# Reading a minibinder's interface with a WXG100 protein

The target is a WXG100 family protein, one of a group of small helical proteins associated with bacterial type VII secretion. The site is a long, almost entirely helical surface, where nonpolar side chains are bordered by polar and charged ones. A 72-residue minibinder lies along it with two helices.

Target sequence: MGQVHATQEQLNAMAQRCEDTGQSIARGMAHLLDRIQSLGGAGFQGTANNALQDVSVQLNDGLTKIINALDELAGKMSNASKQYGQHDEDAAQEIRSAAASTGDSSVISILRG

Starting binder: SEERLRRKLALIQAFLDASDPEFRGLFREALDASDSGSDEGLERFLRAVQALIDAMDSFERRLAVAIEALEQ

In silico complex, binder last:
């Protein structure tokens, strides 16, 4: 009982860590994108303005991908925490929760980080 | 098993912890380069931004691996 509670707390804490990481990256990105807009308004020539616009698009695309991945990871951790809290005595409920939240029940190897 | 899950979480936590100083440094370098206002400064700025874009792409791929690791 105590170990299940500690695992739930760890999973919830990690979901929050994912959200905090995303907010930190988004805050730095907002600052950088504002600086790029200021540079673009400074009268640079067309080639330099094209480069600034290109990197802005790439930065926004990368941020979107990162936020979506962090949100998905946080969601999987939160759903796993709920499964531990309910001690799903019925295997069907655990399978249903995993299928609804993750989309897959595939076997996953250790993270290659 | 619960122990395997805890090891995965520890690896993901270490990965997220390492990303904080990495991104902070990359943002700082790009912002510092942008302050020069010269043609040389613009070139440094675009290189610093490209390094940031590359790091973001690598980070997103590592997140995808973490997501798969949690899918059972």

Every structure and binding outcome here is computed rather than measured. Each mutant is made from the working design, the best so far, and compared with it. Edits always refer to binder positions.

## Mutant 1

Q: If the binder carried F to R at position 45, would its predicted binding get stronger?

A: No, it would weaken sharply, and the model cannot place the mutant reliably. Binder F45, in the second helix, rests against target L32, I36, L39 and L52. Arginine probably fails because it brings a charge into this greasy pocket. F45 stays.

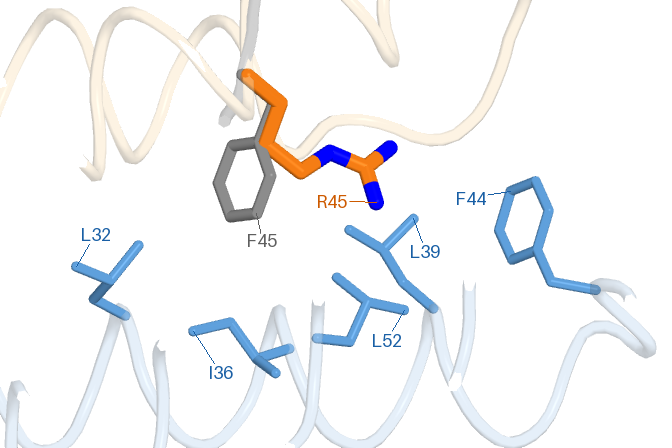
F to R at position 45, overlaid on the earlier pose near target L32, I36, L39 and L52, with the old side chain gray, the new one orange and the target blue. These views use one predicted model apiece and draw its polar contacts as dashes; the text counts only contacts that most of the models share.

## Mutant 2

Q: Do V to I at position 49 and Q to W at position 72 hurt predicted binding?

A: No, it is essentially unchanged. Isoleucine keeps valine's contacts with target V55 and L59 and reaches L32, while the tryptophan at the binder's tip finds target A80. However, binder F45 loses target L52, and binder L46 loses target A51 and V55. Gains and losses may cancel, and neither edit is kept.

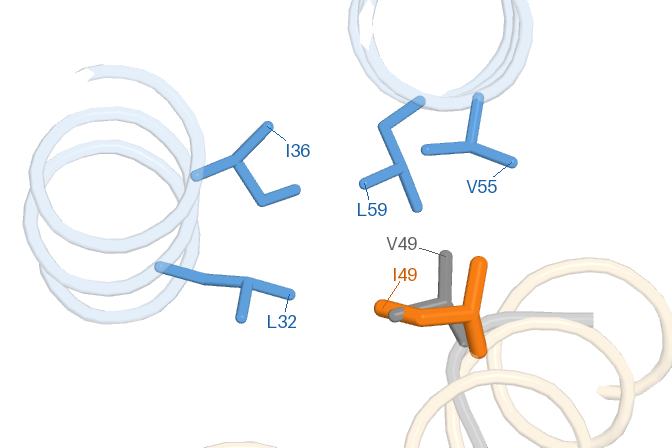
V to I at position 49, with target L32, I36, V55 and L59.

## Mutant 3

Q: Is predicted binding preserved, improved or reduced following L to W at position 63 and E to F at position 71?

A: Greatly reduced, with no dependable docking arrangement. Binder L63 lies against target A69 and L70, and binder E71 forms a salt bridge with target K76. Crowding by the rings or loss of the charge pair could be responsible. Both edits are dropped.

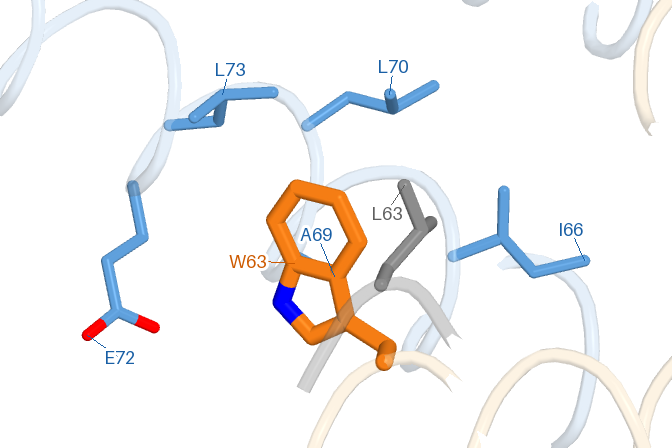
L to W at position 63, with target I66, A69, L70 and L73.

## Mutant 4

Q: Would F to Y at position 59 be expected to raise or lower binding?

A: Neither; it would likely stay about the same. Phenylalanine touches target I25 and I66, whereas tyrosine holds only I66. The added hydroxyl seems tolerated but gains no hydrogen bond to the target, and F59 remains.

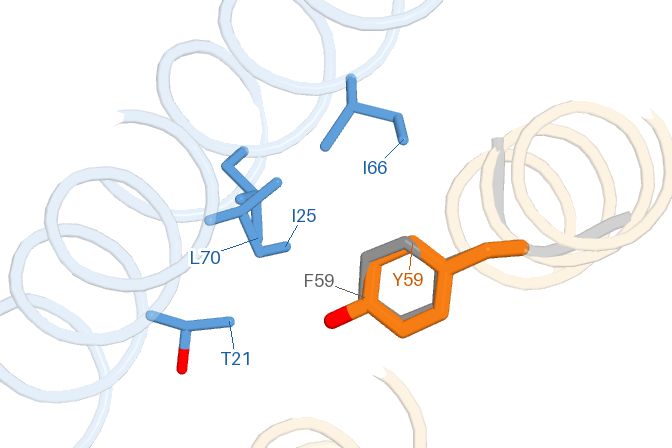
F to Y at position 59, with target T21, I25, I66 and L70.

## Mutant 5

Q: With L to F at position 52, would modelled binding get stronger?

A: No, it would become far weaker, and the complex is left uncertain. Binder L52, midway along the second helix, meets target L59. Both side chains are nonpolar, so shape is the likely problem: a rigid ring may not fit where leucine does. L52 stays.

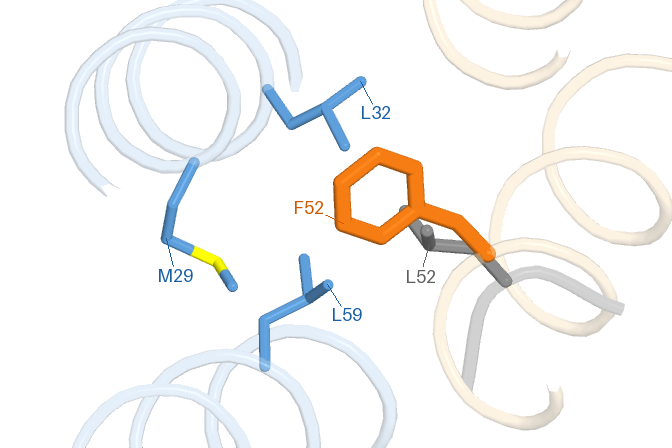
L to F at position 52, with target M29, L32 and L59.

## Mutant 6

Q: Does F to M at position 27 hurt predicted binding?

A: Yes, badly, and no convincing pose emerges. Binder F27, in the first helix, covers target I25, G28, M29 and L32. Glycine's lack of a side chain leaves room for a flat ring, which flexible methionine probably replaces poorly. The edit is discarded.

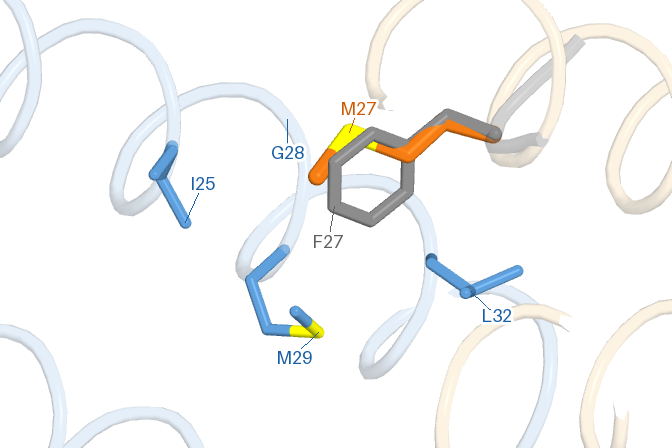
F to M at position 27, with target I25, G28, M29 and L32.

## Mutant 7

Q: Is predicted binding preserved, improved or reduced following I to Y at position 53 and E to W at position 71?

A: Strongly reduced, with the binder's placement unresolved. Binder I53 nestles against target V55, Q58 and L59, where tyrosine may be too bulky. Tryptophan also removes the acid that pairs with target K76. Either edit could be responsible, and neither is kept.

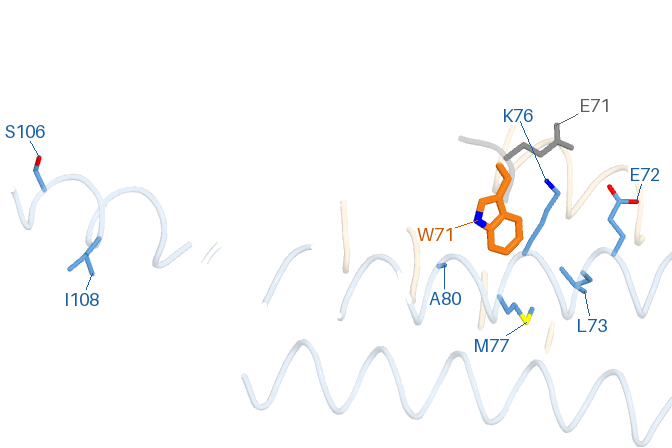
E to W at position 71, with target E72, L73, K76, M77 and A80.

## Mutant 8

Q: Would L to M at position 31 be expected to raise or lower binding?

A: Raise it, most likely. Methionine keeps leucine's packing against target H31, L32 and R35, though a backbone hydrogen bond to R35 disappears. Binder V49 also reaches target L32. An unbranched chain may settle better at this partly polar edge, but the contacts do not clearly explain the gain. M31 joins the working design.

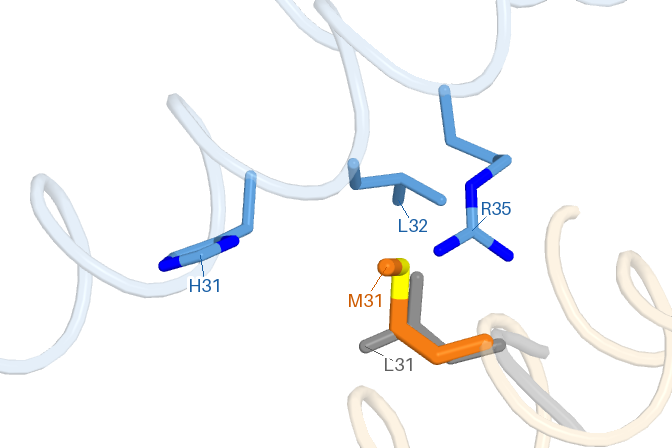
L to M at position 31, with target H31, L32 and R35.

## Mutant 9

Q: If the binder carried E to P at position 2, L to M at position 70 and E to D at position 71, would predicted binding get stronger?

A: Yes, much stronger. Proline gives up glutamate's contacts with target Q3 and T7 and only grazes Y84, but it often suits a helix's first turn. Binder M70 keeps target M77 and exchanges L73 for K76. Binder D71 retains the salt bridge to target K76 without sitting close to target E72, which may ease repulsion. No edit can be credited alone, and all three are carried forward.

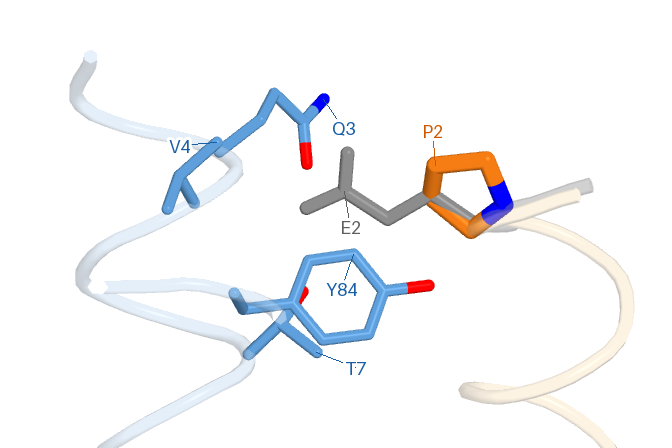
E to P at position 2, with target Q3, V4, T7 and Y84.

## Mutant 10

Q: Do P to E at position 2, L to I at position 5 and S to G at position 34 hurt predicted binding?

A: Yes, they hurt it. Glutamate forms hydrogen bonds with target T7 and the V4 backbone, but isoleucine loses leucine's contact with target Y84, keeping only L11. Glycine gives up serine's hydrogen bond to target R35 and may loosen the helix. These costs may outweigh the new bonds, and the edits are dropped.

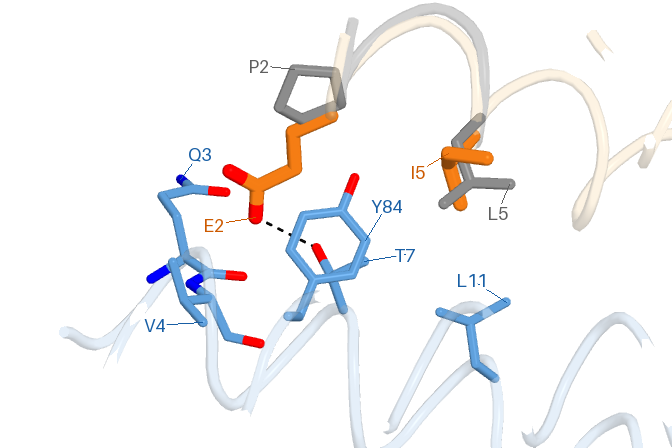
P to E at position 2 and L to I at position 5, with target Q3, V4, T7, L11 and Y84.

## Mutant 11

Q: Is predicted binding preserved, improved or reduced following D to E at position 20, E to K at position 60 and A to S at position 66?

A: Preserved. Position 20 still forms a salt bridge with target R17, and position 66 still touches target L73. Position 60 shifts from target K65 to A69. The old glutamate had no salt bridge with K65, which may be why reversing its charge is tolerated. The working design is unchanged.

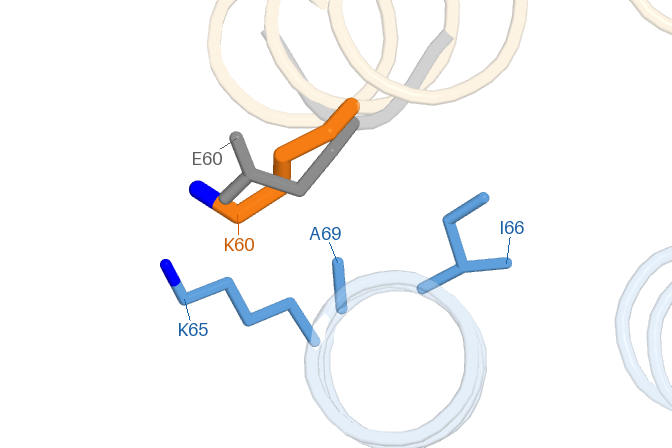
E to K at position 60, with target K65, I66 and A69.

## Mutant 12

Q: Would L to A at position 63 be expected to raise or lower binding?

A: Neither, most likely. Leucine contacts target A69 and L70, while alanine only brushes A69. Binder F59 moves from target I25 to L70, perhaps compensating. A large side chain appears unnecessary here, but without a gain L63 stays.

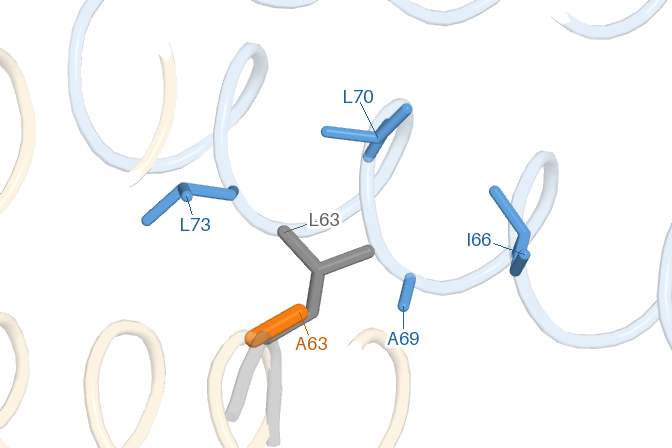
L to A at position 63, with target I66, A69, L70 and L73.

## Mutant 13

Q: With L to Y at position 46 and L to E at position 63, would modelled binding get stronger?

A: No, it would weaken greatly. Position 46 trades target A51 and V55 for L52. Glutamate keeps target A69 and L70 and hydrogen-bonds to the L70 backbone, but puts a charge on a nonpolar surface. Farther off, binder D20 loses its salt bridge to target R17. Either edit might disturb the fit, and both are discarded.

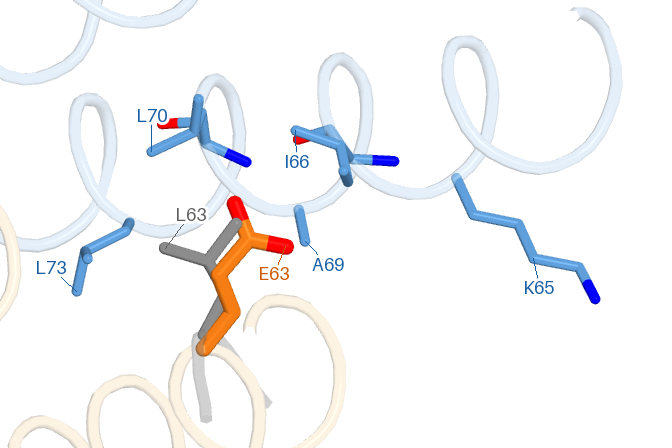
L to E at position 63, with target K65, I66, A69, L70 and L73.

## Mutant 14

Q: Do L to I at position 9, F to T at position 23 and A to E at position 66 hurt predicted binding?

A: Yes, severely. Isoleucine retains target Q10, L11 and M14, but threonine hardly reaches target I25, which phenylalanine covered. Glutamate replaces alanine against nonpolar target L73. The missing ring and the added charge are both plausible causes. None of the edits is kept.

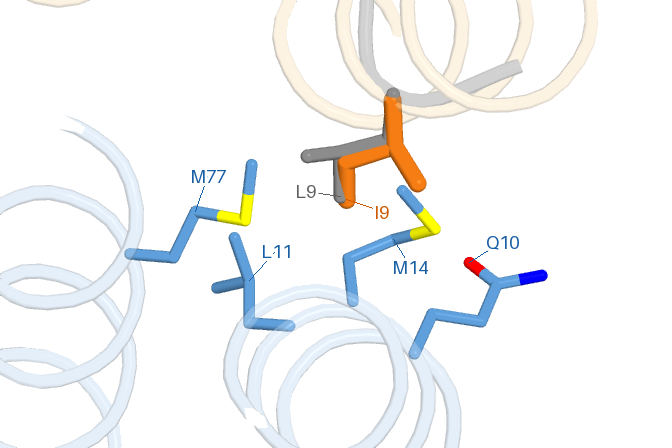
L to I at position 9, with target Q10, L11, M14 and M77.

## Mutant 15

Q: Is predicted binding preserved, improved or reduced following L to M at position 5 and Q to E at position 13?

A: Improved. Methionine keeps target L11 and Y84 and adds T7, while binder P2 and R6 gain packing on target Q3 and T7, respectively. Glutamate touches target M14 just as glutamine did. Closer packing at this end may explain the gain, though the edits are not tested separately. Both enter the working design.

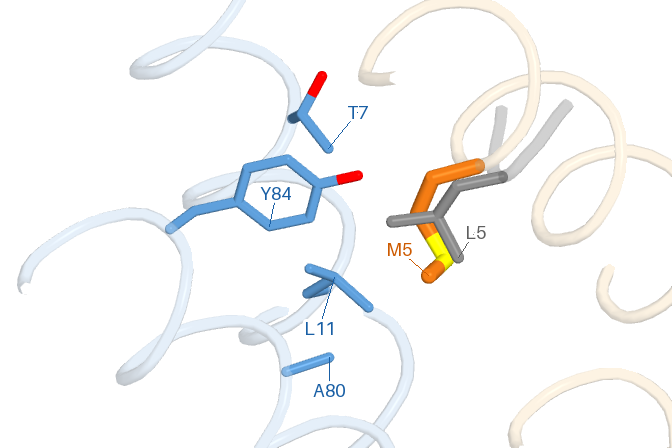
L to M at position 5, with target T7, L11, A80 and Y84.

## Mutant 16

Q: Would R to H at position 6, D to W at position 20 and S to W at position 34 be expected to raise or lower binding?

A: Lower it, most likely. Binder W20 finds target S24 and I25, and binder W34 spreads over target R35, I36, L39, F44 and L52. Yet the edits remove the salt bridge from position 20 to target R17 and the hydrogen bond from position 34 to target R35. Histidine keeps a hydrogen bond to target Q10 but loses Q3 and T7. The extra packing apparently does not repay these losses, and the edits are dropped.

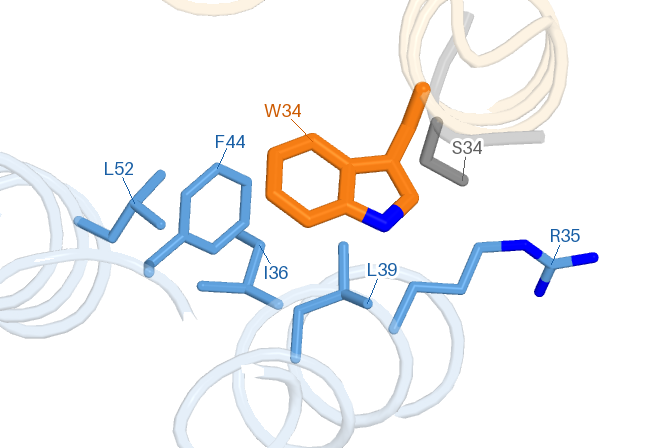
S to W at position 34, with target R35, I36, L39, F44 and L52.

## The final design

The best design is mutant 15, predicted to bind far better than the start, with a confidently modelled interface. It carries P2, M5, E13, M31, M70 and D71.

Final binder: SPERMRRKLALIEAFLDASDPEFRGLFREAMDASDSGSDEGLERFLRAVQALIDAMDSFERRLAVAIEAMDQ

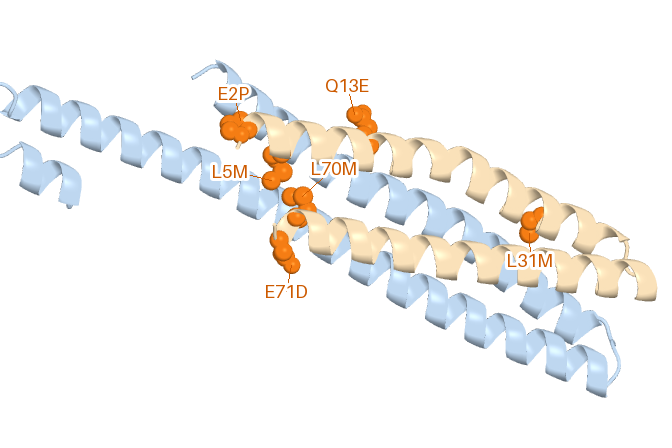
The final complex, with the target pale blue, the binder pale orange and side chains that differ from the start as orange spheres.

## What this target wants

The predictions favor a closely fitted nonpolar core: binder F27 over target G28 and its neighbors, F45 in the pocket around target I36 and L39, and L52 against target L59. Methionine, arginine and phenylalanine, respectively, are the replacements to avoid there. Binder F23, L46 and I53 also look worth keeping, though they are only changed alongside other edits. Position 59 accepts tyrosine, and position 63 accepts alanine.

Around that core, the predictions favor methionine at binder position 31 and, as groups, P2 with M70 and D71, and M5 with E13. They also favor keeping the polar partners: binder R6 for target Q3 and Q10, acids for target R17 and K76, and binder S34 for target R35. Be wary of charges on nonpolar patches and of large rings that replace snug side chains or polar bonds, since more contact does not by itself improve predicted binding.